Client: A single tyrosine stands out in this site, the only aromatic residue in a patch rich in leucine and isoleucine. The target is a type II toxin-antitoxin system HicB family antitoxin from Bacillota, possibly just one domain of it, and the binder is a nanobody.

Target sequence: MKNNSYVYPAILSYESDGISIEFPDLPGCLPCANNIDEAIKNSKEAMALHLYDLEESNKEIPEPSSIDNIKLEKNETLLLVKVNMSLFRDDILNGKKEAPPPCTAGEDFKTVNPPHSS

Starting nanobody: EVQLVESGGGVVQPGGSLRLSCAASGSISGIFQMAWYRQAPGKQRELVALIDFEDVTGSADSVKGRFTISRVNAKDTVYLQMNSLRPEDTALYYCYMALVAGPGVAEYWGQGTLVTVSS

In silico complex, binder last:
């Protein structure tokens, strides 16, 4: 079977100092960004790496939530993040991409200082 | 400024079909997302379907398989094809557009078009 695309909902929260991003179905996958273009890029990279780690660890891939089960607060928008895992894996193997810090590895985000507590 | 104009609402029998259209006009740059929402009497407004700048689509479970969101290539028009309509689909349907604006988005809403499904 050829590698598939994944699509997961992300919640973008607009704050005075940036955009916080969370994936309801991918706990610990919490990228951040300073603007929409960066949010799209960072969401795709973080999600792809998170799913890659699950695949390589033979862990269960959570099913994506339906959009009608996602509650948005004021100053939040929904983004359906789509990644092509074949292209992502090719970029990793060809050295075109350094692996970003994993979203869930190590249980704490010690190597990157994202806005996880504020 | 952006204006959204919905059309295509009306009264239809259960099992029937309707196609909603939403045309966007004005200074449109940087479309992040277009969507259809609906609000039935006494209920909260809910997301029905969305389509983003990469044509990734999603729809609520309650309409999956029956409603299809689409847009015309290179145009700022979004459609909602509604098939196999049920009385519970009766609602005011709103067009939504989010444009990239500075670090975030600017959101725009249409006035709504009424869909009534009744025998």
């Amino acid at each position: 079977m050829k590698n598939n695309s994944y699509v997961y909902p992300a919640i973008l929260s607009y704050e005075s100092d940036g955009i916080s991003i969370e994936f309801p179905d991918l706990p610990g996958c919490l990228p951040c960004a300073n603007n929409i273009d960066e949010a799209i890029k960072n969401s795709k990279e973080a999600m792809a790496l998170h799913l890659y780690d699950l695949e390589e660890s033979n862990k269960e891939i959570p099913e994506p939530s339906s959009i009608d089960n996602i509650k948005l607060e004021k100053n939040e928008t929904l983004l359906l993040v789509k990644v092509n895992m074949s292209l992502f894996r090719d970029d990793i193997l060809n050295g075109k991409k350094e692996a970003p810090p994993p979203c869930t590895a190590g249980e704490d985000f010690k190597t990157v200082n994202p806005p996880h507590s504020s | 400024e952006v204006q959204l104009v919905e059309s295509g609402g009306g009264v239809v029998q259960p099992g029937g079909s309707l196609r909603l259209s939403c045309a966007a006009s004005g200074s449109i740059s940087g479309i992040f997302q277009m969507a259809w929402y609906r609000q039935a009497p006494g209920k909260q407004r809910e997301l029905v379907a969305l389509i983003d700048f990469e044509d990734v689509t999603g729809s609520a479970d309650s309409v999956k398989g029956r409603f299809t969101i689409s847009r015309v290539n290179a145009k700022d028009t979004v459609y909602l094809q509604m098939n196999s309509l049920r009385p519970e689909d009766t609602a005011l349907y709103y067009c939504y557009m989010a444009l990239v604006a500075g670090p975030g988005v600017a959101e725009y809403w249409g006035q709504g078009t009424l869909v009534t499904v009744s025998s």

How do they fit together?

Consultant: All structures and binding effects here are computed, not measured, and may be mistaken. With each chain numbered sequentially, that tyrosine is the target's Y14. The nanobody lies against the target strand carrying T77, L78, L79 and L80, reaching helical I36, I40 and K44 on one side and I67 and D68 on the other. Substitutions are always in the nanobody, and each round is compared with the parent, the best design so far.

Client: The first round is L50G/S59D/E107F. L50, in CDR2, rests on target L78 and L80. S59 only grazes target S66 and I67, and E107 grazes target T77. What happens?

Consultant: The combination is predicted to be severely damaging, and no reliable complex emerges. Glycine probably leaves a gap over the two leucines, though three simultaneous substitutions prevent assigning blame.

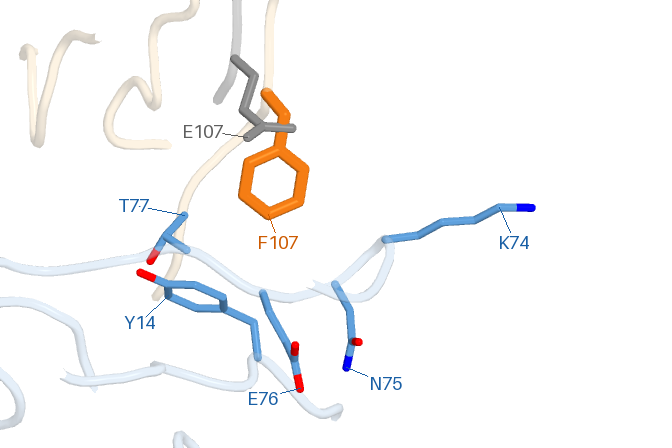
E107F near target Y14, E76 and T77, with old side chains gray, new ones orange and target residues blue. Each close-up shows one of several predicted models, with close polar atoms joined by dashes; a bond that most other predictions lack is treated as absent in the text.

Client: What about Q33L/E54T? Q33, in CDR1, hydrogen bonds to the backbone of target L78, while E54, in CDR2, forms a salt bridge with target K44.

Consultant: Severe damage is predicted, with no trustworthy binding arrangement. Leucine's side chain cannot hydrogen bond and threonine has no charge, so two polar links are probably lost together.

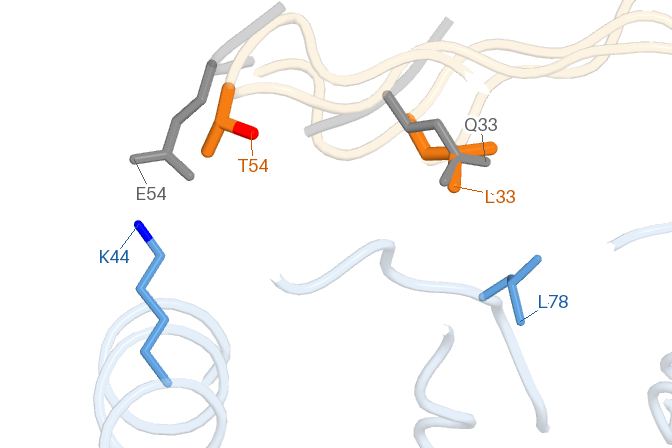
Q33L/E54T with target K44 and L78.

Client: Then E54K/V100M/E107S changes that salt-bridging glutamate, the CDR3 valine against target I36, and the glutamate near target T77.

Consultant: These are predicted to be very damaging, and the model cannot place the nanobody with confidence. A lysine facing target K44 could be repelled, although that effect is not isolated.

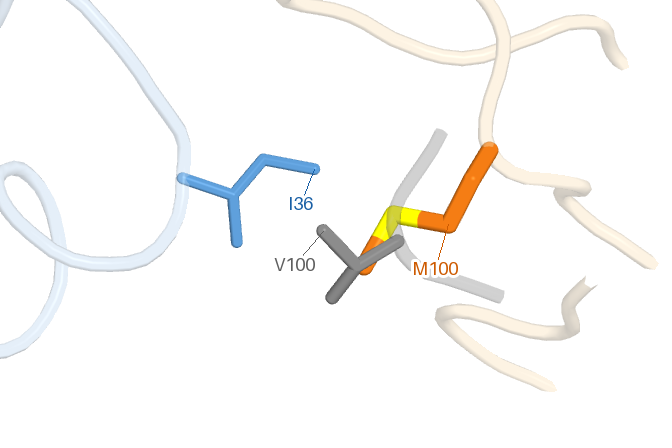
V100M beside target I36.

Client: In F32A/F53N/P103L, F32 covers target I36, I40 and L79, and F53 also touches that I40. P103 lies against target N35 and makes a backbone-to-backbone hydrogen bond with target I36.

Consultant: The prediction is heavily damaging, again without a dependable complex. Removing both rings plausibly strips too much nonpolar surface from the patch they cover.

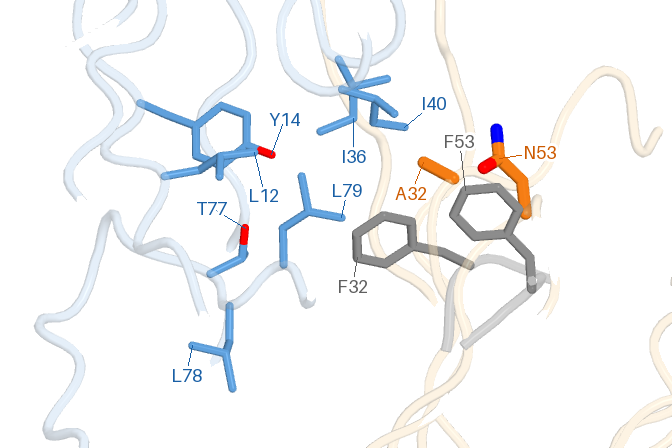
F32A/F53N near target I36, I40 and L79.

Client: How does D52S/E54S fare? D52, in CDR2, sits just at the edge of contact with target L79 and L80, and E54 pairs with target K44.

Consultant: It is predicted to be tolerated, with little net change, so the parent stays. Both serines hydrogen bond to the backbone of target L80. S52 also nestles against target L79 and L80, and S54 against target I40, while the two nearby phenylalanines give up some contacts. The new bonds may offset the lost salt bridge, which appears dispensable in this setting.

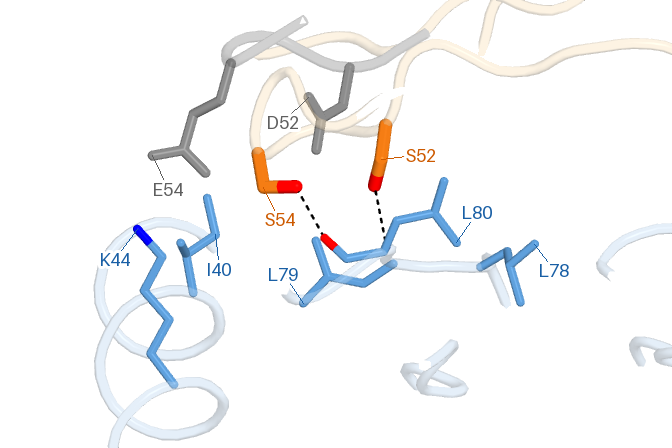
D52S/E54S with target I40, K44, L79 and L80.

Client: And D52I/E54Q, replacing the same aspartate by the strand and the same partner of target K44?

Consultant: That pair is predicted to be strongly damaging. The nanobody shifts, I52 only skims the strand, and Q54 finds no lasting partner. F32 loses target L79, and framework A60 loses target D68. Unlike the serines, these residues seem to offer nothing in exchange for the salt bridge.

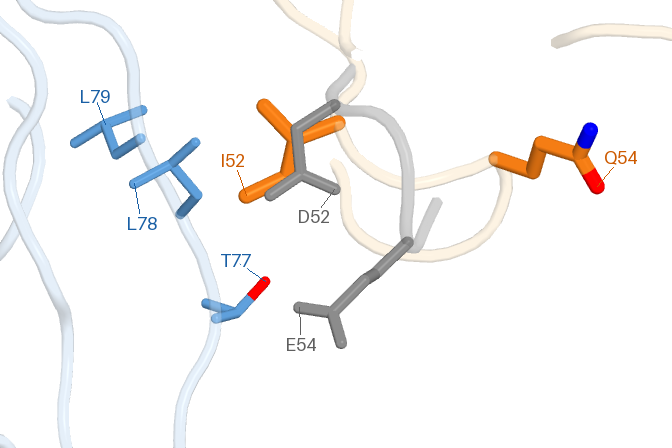
D52I/E54Q near target T77, L78 and L79, with the old binder laid onto the new pose.

Client: Q33F/S59V/P103V alters the glutamine bonded to target L78, the serine near target S66 and I67, and the proline at target N35 and I36.

Consultant: It is predicted to be plainly damaging. F33 leans on target L79, V59 remains peripheral, and V103 meets target G18 instead. The added nonpolar contact probably fails to repay two lost hydrogen bonds to the target backbone.

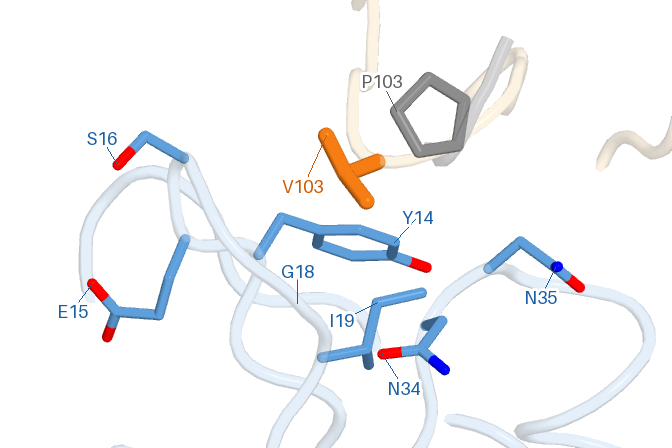
P103V near target G18, N34 and N35.

Client: What of F53Y/G58N? F53 sits on target I40, and G58, in CDR2, has only slight contact with target I67 and L80.

Consultant: A damaging result is predicted. Y53 keeps the same partner and N58 now presses on both of its target neighbors, but A60 loses target D68. Crowding at 58 might displace the adjacent framework, though the contacts do not settle the cause.

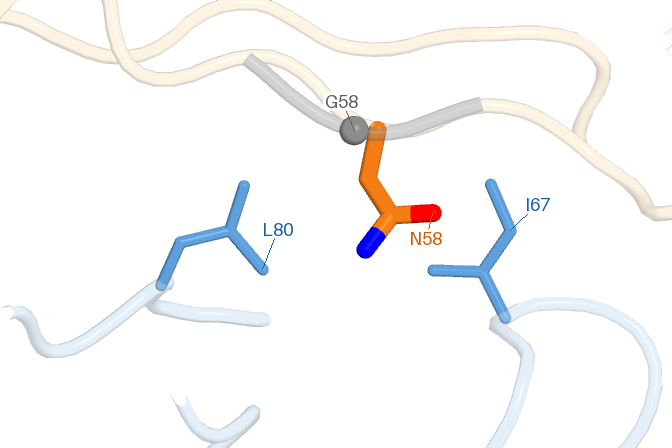
G58N between target I67 and L80.

Client: F32Y/L50A/F53L involves three hydrophobic residues: F32 on target I36, I40 and L79, L50 on target L78 and L80, and F53 on target I40.

Consultant: Together they are predicted to be severely damaging, leaving no credible docked structure. Shrinking two side chains while adding a hydroxyl to the third may spoil the fit on both sides of the strand.

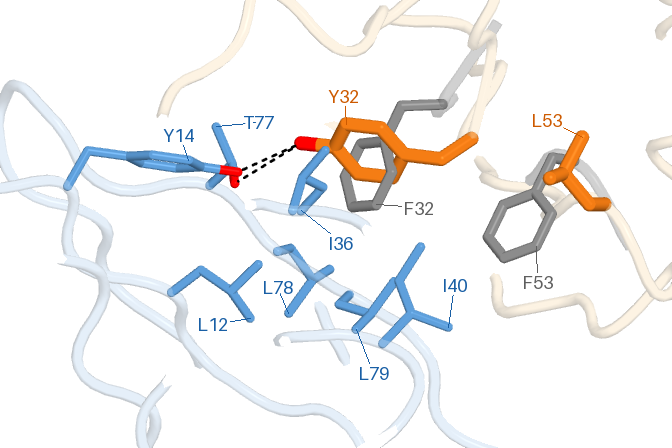
F32Y/F53L near target I36, I40 and L79.

Client: Next is F32I/Y96Q. F32 has those same three partners, while Y96, in CDR3, just brushes target T77.

Consultant: The predicted effect is very damaging. I32 retains only target I36, and Q96 has no persistent contact, although V56 picks up target V7. Isoleucine's branching near the backbone may suit this spot poorly, but losing the tyrosine could matter too.

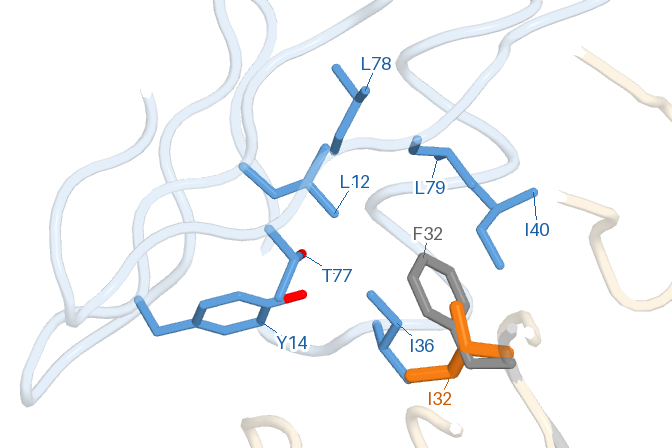
F32I near target I36, I40 and L79.

Client: And F32L/Q33G/P103H? That changes the ring over the hydrophobic patch, the glutamine bonded to target L78, and the proline bonded to target I36.

Consultant: It is predicted to be clearly damaging. L32 holds target I36 and L79, and H103 bonds to the backbone of target N34, but G33 makes no steady contact. Since leucine preserves much of the packing, the missing glutamine is a plausible cause.

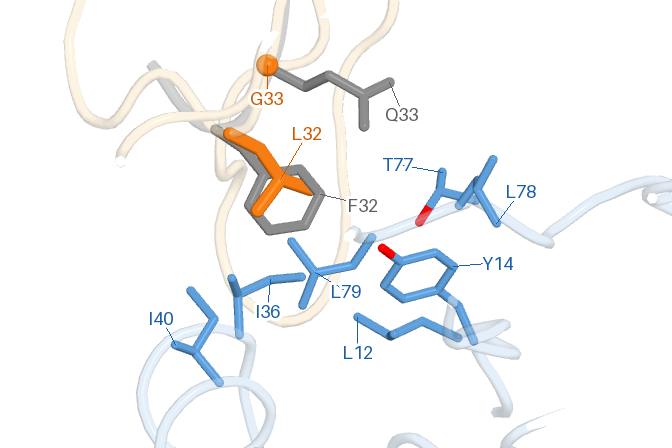
F32L/Q33G with target I36, L78 and L79.

Client: F32V/D52W/V105W replaces that same ring, the aspartate near target L79 and L80, and a CDR3 valine touching target Y14 and I36.

Consultant: Heavy damage is predicted, and no convincing complex forms. Tryptophan may be too large beside the strand and valine too short at 32, but there are no contacts to confirm either idea.

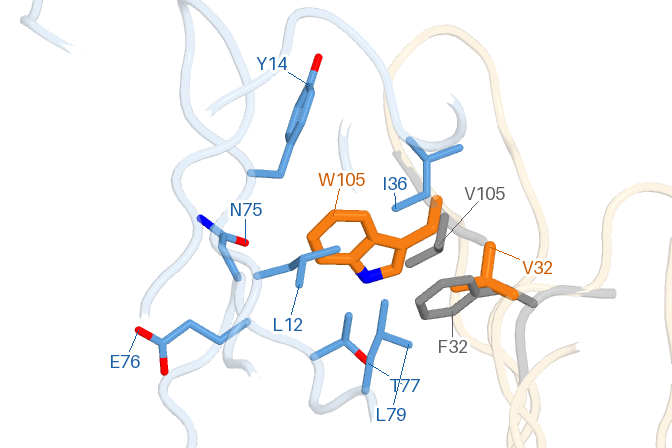
V105W/F32V near target Y14, I36, T77 and L79.

Client: How about F53Y/T57V/G58L? F53 contacts target I40. T57 and G58 hardly reach target L80, with G58 also near target I67.

Consultant: This set is predicted to be severely damaging, with the nanobody's placement uncertain. Both rounds that combine Y53 with a larger residue at 58 lose ground, so either crowding or the added hydroxyl could be responsible.

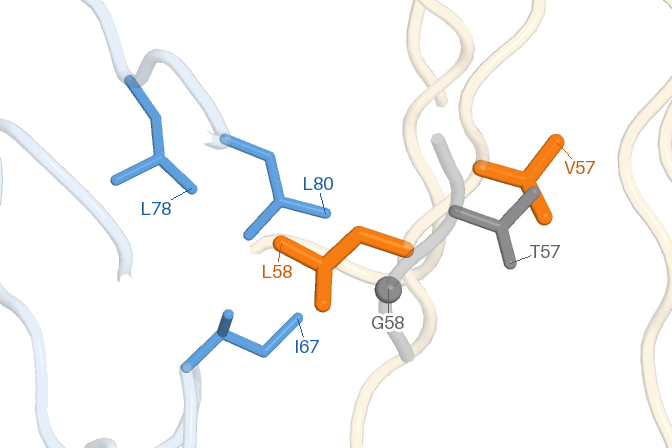
G58L/T57V near target I67, L78 and L80.

Client: In D52S/T57E/V100L, D52 and T57 lie loosely along the strand by target L80, and V100 rests on target I36.

Consultant: These are predicted to be tolerated, roughly matching the parent, which remains the starting design. S52 again touches target L80 and bonds to its backbone, E57 stays marginal, and L100 keeps target I36. Framework D61 loses a backbone hydrogen bond to target D68, so small gains and losses may cancel.

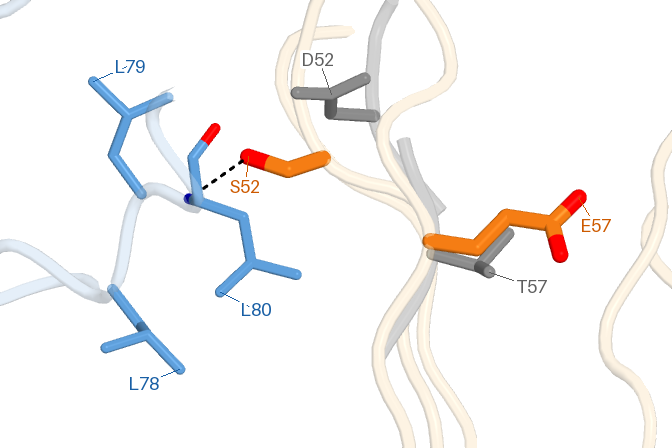
D52S/T57E beside target L78, L79 and L80.

Client: What about F32L/D52S/V100D? F32 spans target I36, I40 and L79, D52 skirts the strand, and V100 touches target I36.

Consultant: The trio is predicted to be advantageous and becomes the parent. L32 contacts target I36 and T77, while S52 fits against target L79 and L80 with its bond to the latter's backbone. D100 stays on target I36 and adds packing and a hydrogen bond with target Y14. Q33 gains a bond to target T77, F53 reaches target L79, and V56 reaches target V7, although D61 loses its backbone bond to target D68.

The two earlier rounds containing D52S are neutral, so the gain may come from aspartate engaging the tyrosine, leucine letting its neighbors settle, or both.

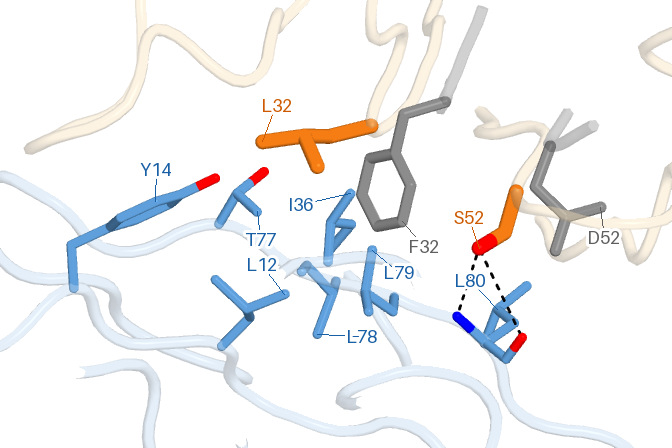
F32L/D52S with target I36, T77, L79 and L80.

Client: On that parent comes S59F/V105L. S59 grazes target S66 and I67, and V105 now touches only target Y14.

Consultant: An advantageous result is predicted, and both substitutions are carried forward. L105 keeps target Y14 and extends to target N75, E76 and T77. F59 scarcely meets target I67, and V56 loses target K82. The longer leucine's wider contact is the likelier explanation, though it is not tested alone.

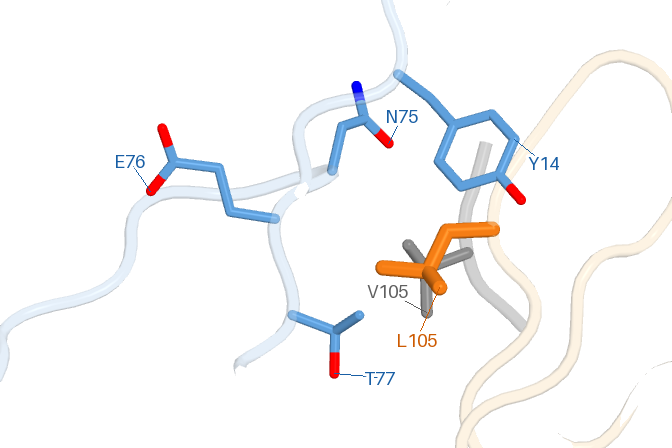
V105L with target Y14, N75, E76 and T77.

Client: Then L32W/F59Y/G104M. In this parent L32 lies against target Y14 and I36, while F59 and G104 only brush target I67 and Y14, respectively.

Consultant: It is predicted to be damaging, so the parent stands. W32 contacts target I36, T77 and L79, and the other two remain peripheral. D100 loses target Y14 and ends up near the like-charged target D37, while S52 loses target L79. The bulky ring may disturb these neighbors, outweighing the restored contacts of V56 and D61.

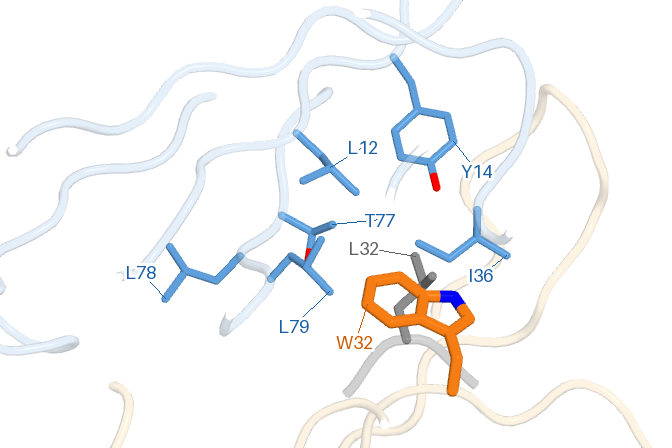
L32W near target Y14, I36, T77 and L79.

Client: What does P103Y/E107Y do? Both CDR3 residues are now at the fringe, P103 by target Y14 and E107 by target E76.

Consultant: The pair is predicted to be plainly damaging. Y103 finds no stable partner, Y107 merely skims target K74, and L50 gains target I67. These contacts do not explain the decline, though proline may help shape the loop.

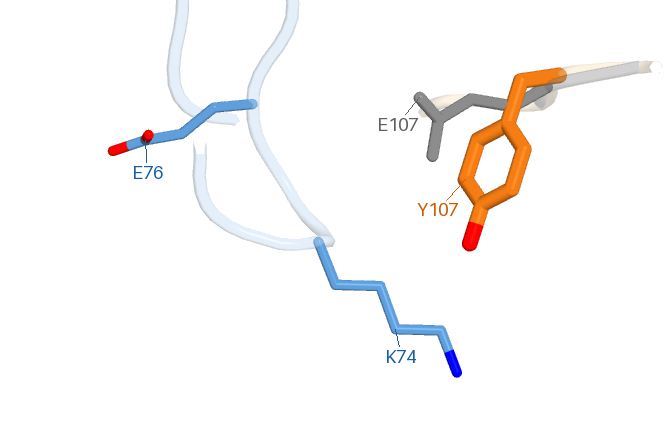
E107Y near target K74 and E76.

Client: And F53I/Y96S/D100M? F53 covers target I40 and L79, Y96 now hydrogen bonds to target T77, and D100 bonds to target Y14 while packing against it and target I36.

Consultant: Here the prediction is damaging. I53 keeps only target I40, M100 keeps only target I36, and S96 loses touch. Q33 also loses its bond to target T77, and L50 and S52 each shed a strand contact. P103 regains its original contacts and V56 regains target K82, but these probably cannot replace the hydrogen bonds to target Y14 and T77.

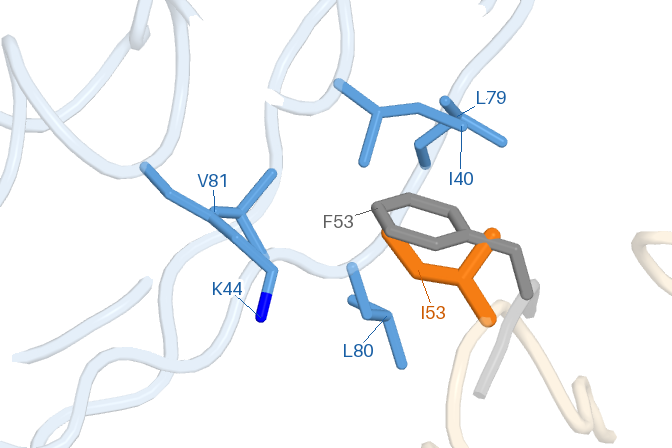
F53I near target I40, K44 and L79.

Client: Which design is best overall?

Consultant: The one carrying F32L/D52S/S59F/V100D/V105L. It is predicted to bind far better than the start, with a confidently modelled interface.

Final nanobody: EVQLVESGGGVVQPGGSLRLSCAASGSISGILQMAWYRQAPGKQRELVALISFEDVTGFADSVKGRFTISRVNAKDTVYLQMNSLRPEDTALYYCYMALDAGPGLAEYWGQGTLVTVSS

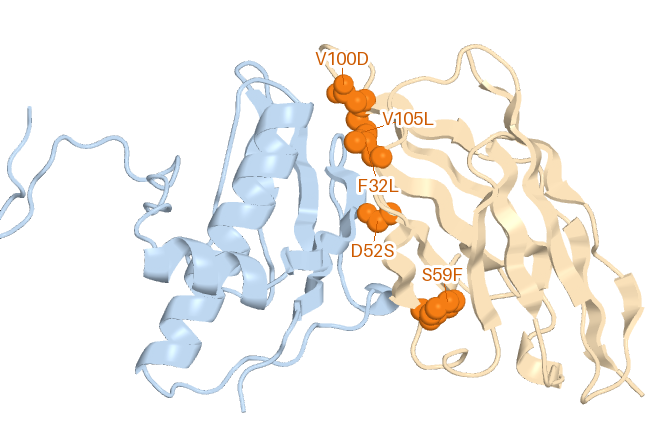
The whole final complex, with the target pale blue, the binder pale orange and side chains that differ from the start as orange spheres.

Client: So what does this target want from a binder?

Consultant: The predictions favor nonpolar cover for the strand and neighboring helix, combined with well-placed hydrogen bonds. The cover comes from the nanobody's L50 and V56 around target L80, F53 on target I40 and L79, and framework L47 on target I67. At 32 they favor leucine, with the original phenylalanine also workable. At 105, leucine spans target Y14 and the start of the strand.

For hydrogen bonds, they favor glutamine at 33 for target T77 and the L78 backbone, small serine at 52 for the target L80 backbone, tyrosine at 96 for target T77, and aspartate at 100 for target Y14. Glutamate at 54 suits target K44, although serine is tolerated alongside S52.

They disfavor designs that shrink L50, replace Q33, F53 or P103, put bulk at 52 or 58, or place lysine opposite target K44. Every round changes several residues, so these preferences for individual positions remain inferences.